Student: The target is the protein-export chaperone SecB: MARAKHASNKQIMIKKEIKAHIQIERIFLTKLEFETKNLRQGFDMKWRPKVGVEMTVSNTEIDDSEYEVSLEVKLDVALGSLDIFTVDVIQSGVFNVEDSPARQSILAAECPTILFPYAREAIDNVVIKATLPAIALAPINFREVVQRAMDENEPTVPRYTKPIVN

The starting nanobody is: EVQLVESGGGLVQPGGSLRLSCAASGYVPRADEIGWYRQAPGKGREFVAAIDRGGGTNYADSVKGRFTISRDNSKNTVYLQMNSLRAEDTAVYYCAATFRVGITLEYWGQGTQVTVSS

Backbone model:
Amino acid sequence: MARAKHASNKQIMIKKEIKAHIQIERIFLTKLEFETKNLRQGFDMKWRPKVGVEMTVSNTEIDDSEYEVSLEVKLDVALGSLDIFTVDVIQSGVFNVEDSPARQSILAAECPTILFPYAREAIDNVVIKATLPAIALAPINFREVVQRAMDENEPTVPRYTKPIVN
Amino acid sequence: EVQLVESGGGLVQPGGSLRLSCAASGYVPRADEIGWYRQAPGKGREFVAAIDRGGGTNYADSVKGRFTISRDNSKNTVYLQMNSLRAEDTAVYYCAATFRVGITLEYWGQGTQVTVSS
Repeated sequence: MARAKHASNKQIMIKKEIKAHIQIERIFLTKLEFETKNLRQGFDMKWRPKVGVEMTVSNTEIDDSEYEVSLEVKLDVALGSLDIFTVDVIQSGVFNVEDSPARQSILAAECPTILFPYAREAIDNVVIKATLPAIALAPINFREVVQRAMDENEPTVPRYTKPIVN
Repeated sequence: EVQLVESGGGLVQPGGSLRLSCAASGYVPRADEIGWYRQAPGKGREFVAAIDRGGGTNYADSVKGRFTISRDNSKNTVYLQMNSLRAEDTAVYYCAATFRVGITLEYWGQGTQVTVSS
């Protein structure tokens, strides 16, 4: 049997720094909810919205090296104290991420980075249907977010909160 | 690397007890919350219990008084003691860790089956 020679080659690869690969199998929308409140009153007001944003990133293994990653974005948009609309979108993707110590970090950072512009477009698409300006969510550095989660053992380093909108 | 590994599931008679364990590794022990969720066949995943970093606990109404969540920091393990089990408790039980770092990061285990049957 030649299996011992193949195991030796694996050990040589393990000693090298290996860059992880991400293959995108599918990107798809799993939830899009858009609900307006007080929209007619809002049409008469100057457009200076207050935008609340909540984001959630998760993943699930669906087969060997195959993961479904989901980015949920919830928006609550108001003018002063007047609620105007909400959006709840889940943008998902199926990714192949090779087995490595970095796999879970990649699923939490690079995968949602790929999904984010799709979620942003889905949000702005429905907002424009209400004849309101696009929200145009600011880009998020998901790698920095994951790194901050990893670095919470350092008590003297300030944590950075990045604005999500504007 | 983040890992959550559940154990302790199995088959038990109504009225019986099980203790689920969730062993956490990597930076998970610093999670803002670690909790248990369950999913019965054909149903959505539902919240069961959670314990936060300060030791505060929260329970779904359907399990209050029967289930107890606890943490052993020396073992980086979260437990769910399930007493007075009923048929409707039959589900796959998942451990999950939540980090709130500007956004919410959720990490999930693979799940452990709990079956309550005569």

Where do they meet?

Tutor: The nanobody's CDR3 loop pairs, backbone to backbone, with a SecB strand at Met55 and Val57, and lays hydrophobic side chains against SecB's helical Phe142, Val145, Val146 and Ala149. CDR1 reaches SecB's Met150. Numbering is sequential along each chain, not an antibody scheme. Every structure and outcome here is a computational prediction, not an assay result.

Student: Would p.Phe99His with p.Tyr107Ser help or hurt the interaction?

Tutor: Hurt, according to the prediction. In CDR3, Phe99 rests on SecB's Ala149, while Tyr107 grazes SecB's Gln104 and Ala108. Neither replacement keeps a steady contact, and the pose shifts. Smaller, more polar side chains may cover these alanines less well. The starting sequence remains our template, the best design so far.

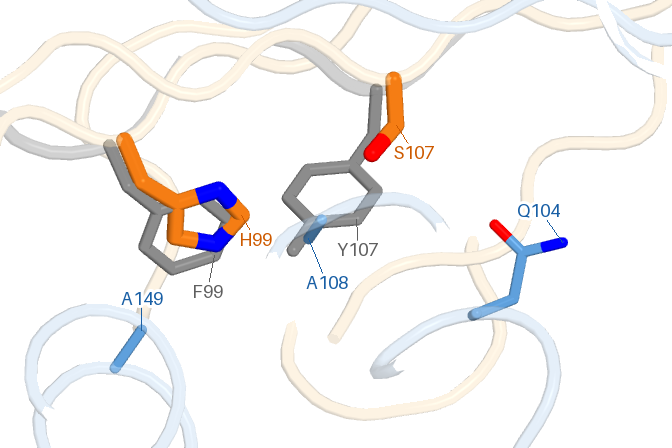
The swaps p.Phe99His and p.Tyr107Ser near SecB's Gln104, Ala108 and Ala149, with old side chains gray, new ones orange and target residues blue. Each close-up shows one of several predicted models, with close polar atoms joined by dashes; some don't hold up in repeat predictions, and the text doesn't count them.

Student: What are p.Tyr27Arg and p.Ile103Val likely to do to binding?

Tutor: They are predicted to diminish it greatly. In the template, CDR1's Tyr27 lies against SecB's Ala149 and Met150, and CDR3's Ile103 nestles among SecB's Met55, Phe142 and Val145. The new design has no reliable pose. Adding charge at one nonpolar patch and trimming a carbon at another could both contribute.

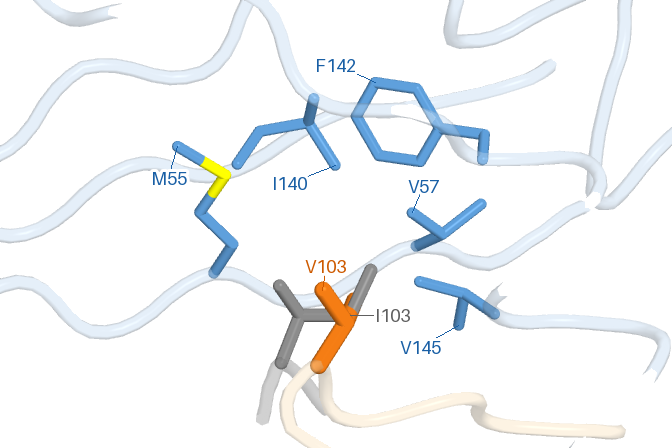
The swap p.Ile103Val with SecB's Met55, Val57, Phe142 and Val145.

Student: Do p.Val101Ser and p.Tyr107Gly leave affinity intact?

Tutor: No, predicted affinity drops steeply. Val101 in CDR3 normally touches SecB's Val145, Ala149 and Arg159. Serine offers less hydrophobic surface, while glycine removes the ring at 107 and loosens the backbone. The nanobody cannot be placed confidently, and either swap might be responsible.

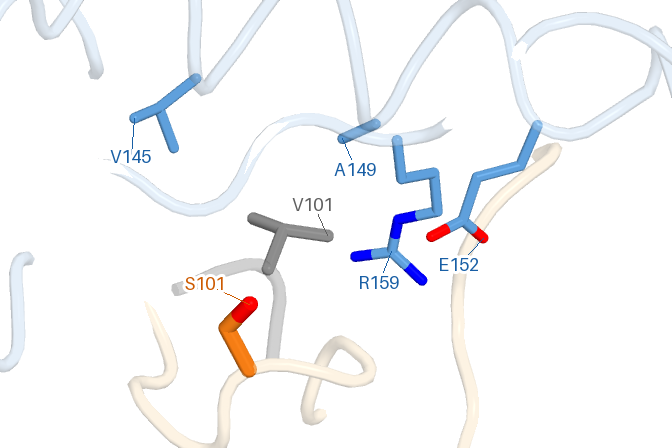
The swap p.Val101Ser, laid onto the template's pose, with SecB's Val145, Ala149 and Arg159.

Student: Would p.Thr98Lys with p.Arg100Tyr help or hurt?

Tutor: Help, in the model. Arg100 only brushes SecB's Arg159, and Thr98, Lys98 and Tyr100 have no steady partners, so local contacts don't explain the gain. The pose shifts, adding hydrogen bonds from Arg30 to SecB's Ala149 backbone and from Arg53 to SecB's Thr156, although Glu1 nears the like charge of SecB's Asp99. Both CDR3 swaps enter the template.

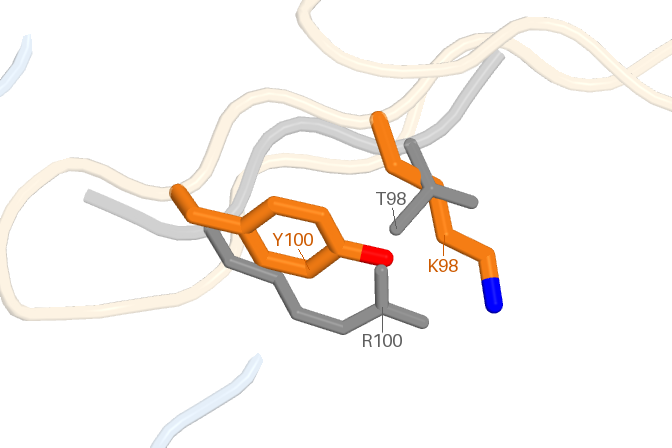
The swaps p.Thr98Lys and p.Arg100Tyr, with no target residue close enough to draw.

Student: What should I expect from p.Tyr27Lys and p.Phe99Asn?

Tutor: Binding is predicted to be much weaker. Lys27 loses the tyrosine's contact with SecB's Met150, and Asn99 only skims SecB's Ala149, where phenylalanine rests. In the shifted pose, Tyr100 gains a backbone bond to SecB's Val157, but Arg30 loses its hydrogen bonds and packing. Aromatic rings probably suit this nonpolar patch better.

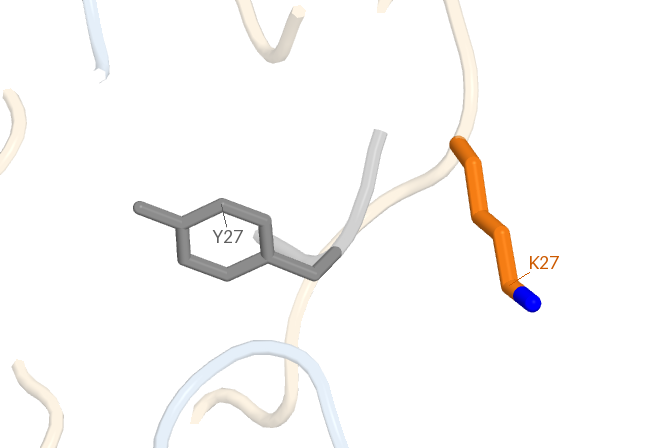
The swap p.Tyr27Lys, with the old binder laid onto the new pose and no target residue close enough to draw.

Student: Does affinity survive p.Tyr27Asp with p.Val101Thr?

Tutor: No, computed affinity falls sharply. Asp27 still meets SecB's Met150, and Thr101 still meets SecB's Val145 and Ala149. But the pose moves, and hydrogen bonds disappear between backbone 101 and SecB's Arg148, and between Arg30 and SecB's Ala149. Pressing polar groups against nonpolar surface may cost more than some new packing elsewhere repays.

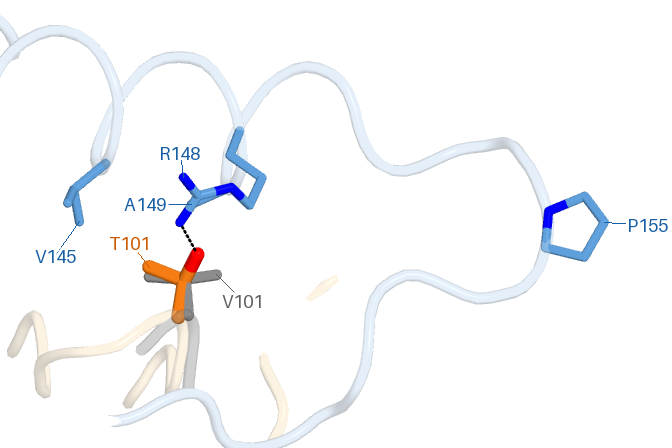
The swap p.Val101Thr with SecB's Val145, Arg148 and Ala149.

Student: Would p.Gly55Ser with p.Leu105Pro help or hurt?

Tutor: Hurt badly, the prediction says. Gly55 in CDR2 has no steady contact, whereas Leu105 bridges SecB's strand at Val57 and its helix at Val145 and Val146. No trustworthy pose emerges. Proline is my suspect, since it could distort the paired stretch of CDR3, but the swaps aren't separated.

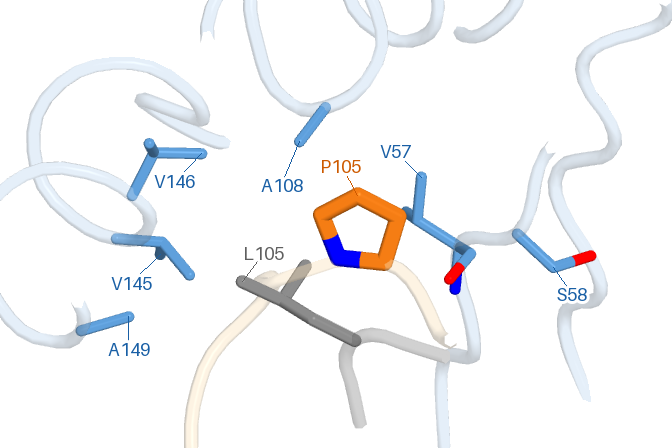
The swap p.Leu105Pro, laid onto the template's pose, with SecB's Val57, Val145 and Val146.

Student: What are p.Arg30Thr and p.Thr104Leu likely to do?

Tutor: They are expected to enhance binding. Thr30 gives up the arginine's bonds to SecB's Ala149 and Met150 backbones. Leu104, like threonine, pairs with SecB's Met55 and Val57 and leans on its Thr56. The pose shifts: framework Glu1 gains backbone hydrogen bonds to SecB's Asp99 and Arg103, and Ser25 to SecB's Gln104, while Arg53 leaves SecB's Thr156 and Leu105 leaves SecB's Val145 and Val146. The benefit may come from this reseating. Both swaps join the template.

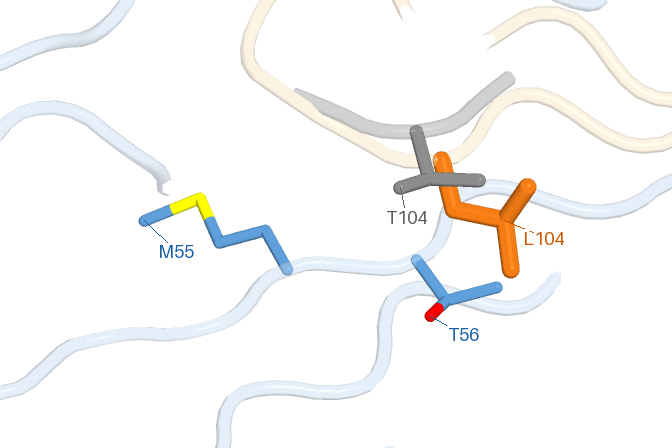
The swap p.Thr104Leu with SecB's Met55 and Thr56.

Student: Do p.Tyr27Phe and p.Tyr107Lys leave affinity intact?

Tutor: No, modelled affinity plunges. In the current template, both tyrosines lie against SecB's Gln104 and hydrogen-bond to its backbone. Tyr27 also touches SecB's Ser105 and Met150, and Tyr107 SecB's Asn59. Phenylalanine lacks the hydroxyl and lysine the ring, which may explain why no dependable pose appears.

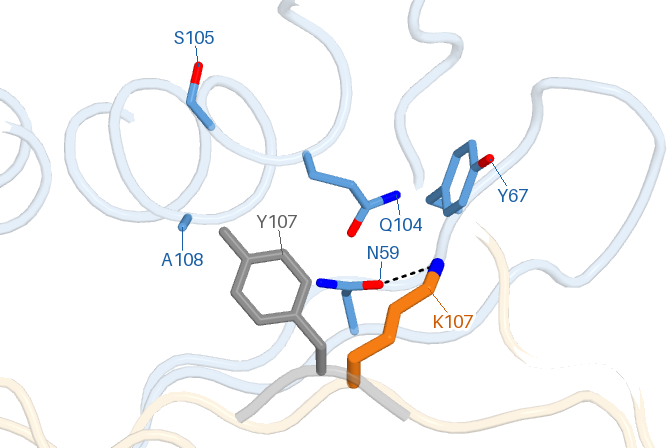
The swap p.Tyr107Lys with SecB's Asn59, Tyr67 and Gln104.

Student: Would p.Asp32Glu with p.Glu106Ile help or hurt?

Tutor: Hurt considerably, by prediction. Asp32 in CDR1 has no steady partner. Glu106 pairs its backbone with SecB's Val57 and Asn59 and lies across SecB's Thr56 and Ser58. Those hydroxyl-bearing neighbours may prefer glutamate to isoleucine, though the new pose is too uncertain to tell.

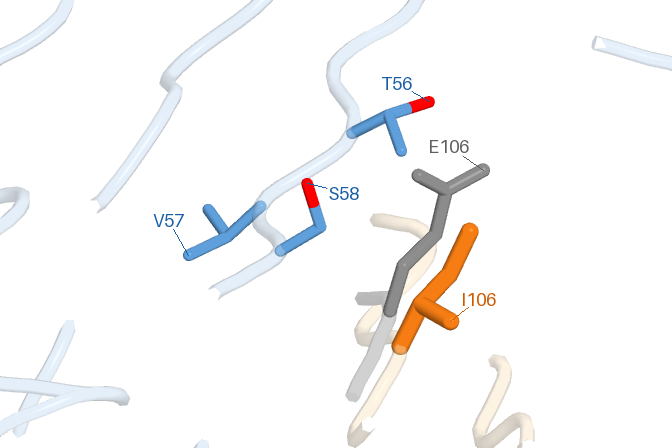
The swap p.Glu106Ile with SecB's Thr56, Val57 and Ser58.

Student: What are p.Thr30Arg and p.Val101Gly likely to do to binding?

Tutor: Nothing much, according to the prediction. Gly101 loses the valine's contacts with SecB's Val145, Arg148 and Ala149, and just grazes SecB's Val157. Meanwhile Arg30, unlike threonine, bonds to SecB's Met150 backbone and touches its Glu152. Asp32 and Arg53 gain hydrogen bonds to SecB's Val157 and Thr156, respectively. Gains plausibly offset losses, and the template stays unchanged.

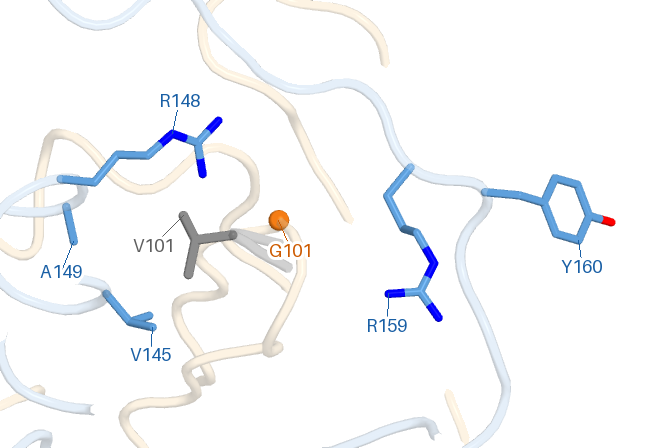
The swap p.Val101Gly with SecB's Val145, Arg148 and Ala149.

Student: Is affinity preserved with p.Tyr27Phe and p.Glu106Asp?

Tutor: No, it is predicted to fall a long way. Phe27 cannot make the hydroxyl bond to SecB's Gln104 backbone, and aspartate has less reach across SecB's Thr56 and Ser58. There is no convincing pose to inspect. Both designs containing Phe27 fare poorly, which suggests the hydroxyl matters, but each carries a second swap.

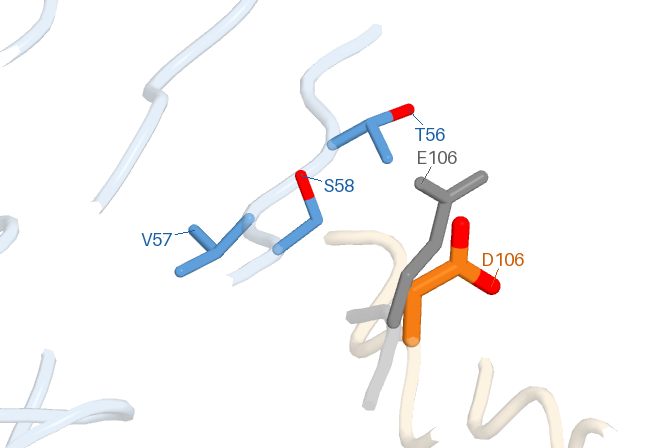
The swap p.Glu106Asp with SecB's Thr56, Val57 and Ser58.

Student: Would p.Phe99Trp with p.Leu104Phe help or hurt?

Tutor: Hurt, with a large expected loss. Phe99 now only brushes SecB's Ala149, and Leu104 sits on SecB's Thr56 within the strand pairing. Both replacements are bulkier and might crowd the loop, but the pose is unresolved, so that is a guess.

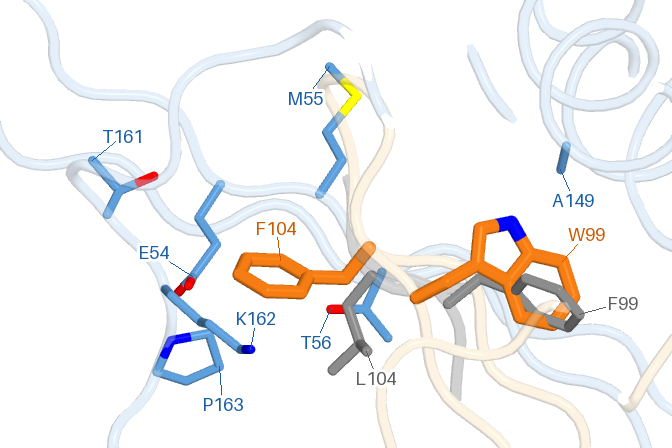
The swaps p.Leu104Phe and p.Phe99Trp with SecB's Met55, Thr56 and Ala149.

Student: What's the likely effect of p.Thr30Val and p.Gly102Ser?

Tutor: Predicted binding is greatly diminished. Thr30 has no steady contact and Gly102 hardly reaches SecB's Tyr160, so contacts don't explain why the design lacks a credible pose. Perhaps CDR3 needs glycine's backbone freedom to turn there.

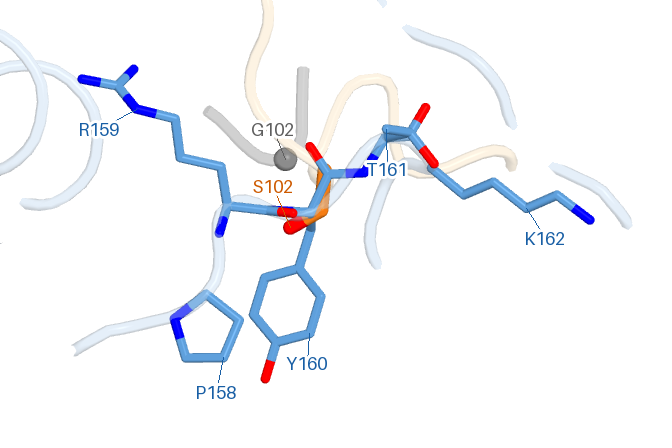
The swap p.Gly102Ser, laid onto the template's pose, with SecB's Arg159, Tyr160 and Thr161.

Student: Do p.Tyr100His and p.Leu104Gly leave affinity intact?

Tutor: No, predicted affinity drops heavily. Tyr100 only skims SecB's Arg159 and Tyr160, while Leu104 pairs with SecB's Met55 and Val57. Glycine could make those backbone bonds, but it favors strands poorly and has no side chain to cover SecB's Thr56. That may be why no clear pose forms.

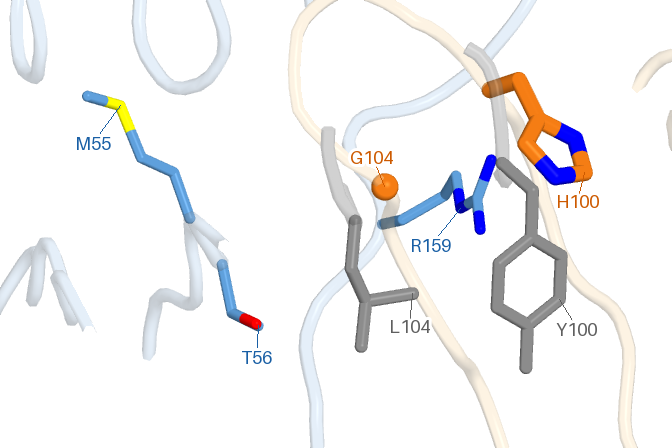
The swaps p.Leu104Gly and p.Tyr100His with SecB's Met55, Thr56 and Arg159.

Student: Would p.Asp32Asn with p.Tyr100Lys help or hurt?

Tutor: Hurt severely, in the model. Neither original residue has a firm target contact, and the new placement is unreliable. Removing a negative charge and adding a positive one could be unfavorable near SecB's Arg159, though the contacts don't establish that.

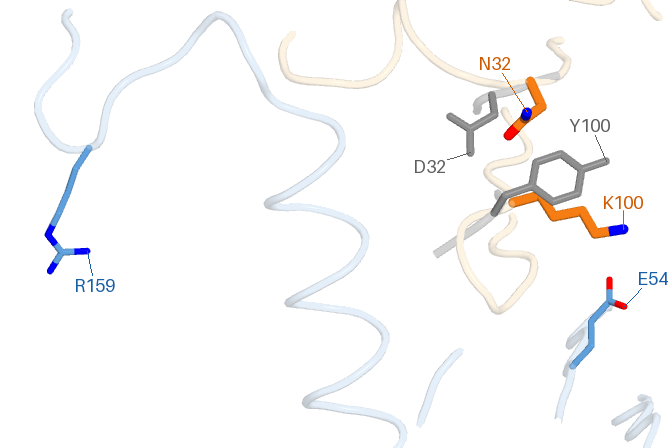
The swaps p.Tyr100Lys and p.Asp32Asn with SecB's Glu54 and Arg159.

Student: Which design comes out best overall?

Tutor: The one carrying p.Arg30Thr, p.Thr98Lys, p.Arg100Tyr and p.Thr104Leu. It is predicted to bind far better than the start, with moderate confidence in its interface: EVQLVESGGGLVQPGGSLRLSCAASGYVPTADEIGWYRQAPGKGREFVAAIDRGGGTNYADSVKGRFTISRDNSKNTVYLQMNSLRAEDTAVYYCAAKFYVGILLEYWGQGTQVTVSS

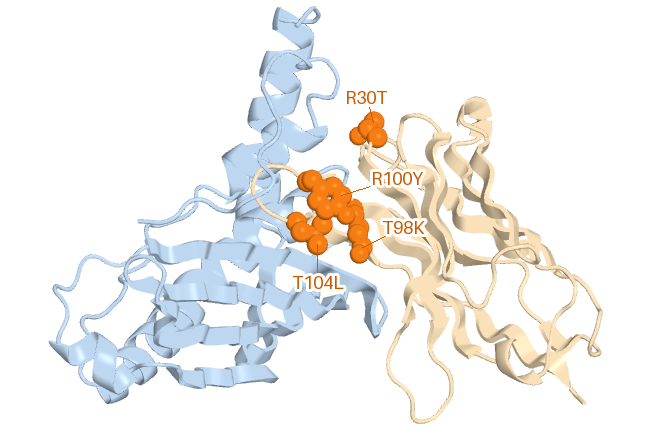
The final complex, with SecB pale blue, the nanobody pale orange and side chains differing from the start as orange spheres.

Student: So what does SecB want from a binder?

Tutor: The predictions favor extending SecB's strand at Met55, Val57 and Asn59 through the backbones of nanobody residues 104, 106 and 108. They favor leucine at 104 and glutamate at 106, with hydrophobic Ile103 and Leu105 between SecB's strand and helices. Tyr27 and Tyr107 supply both rings and hydroxyls around SecB's Gln104. Val101 covers SecB's Val145 and Ala149, though it seems dispensable when other contacts compensate.

They also favor keeping Phe99, Tyr100 and Gly102, despite their light contacts. They discourage proline or glycine in the paired stretch, charge at 27, and extra bulk at 99 and 104 together. Since every design changes two residues, each single-position preference remains an inference.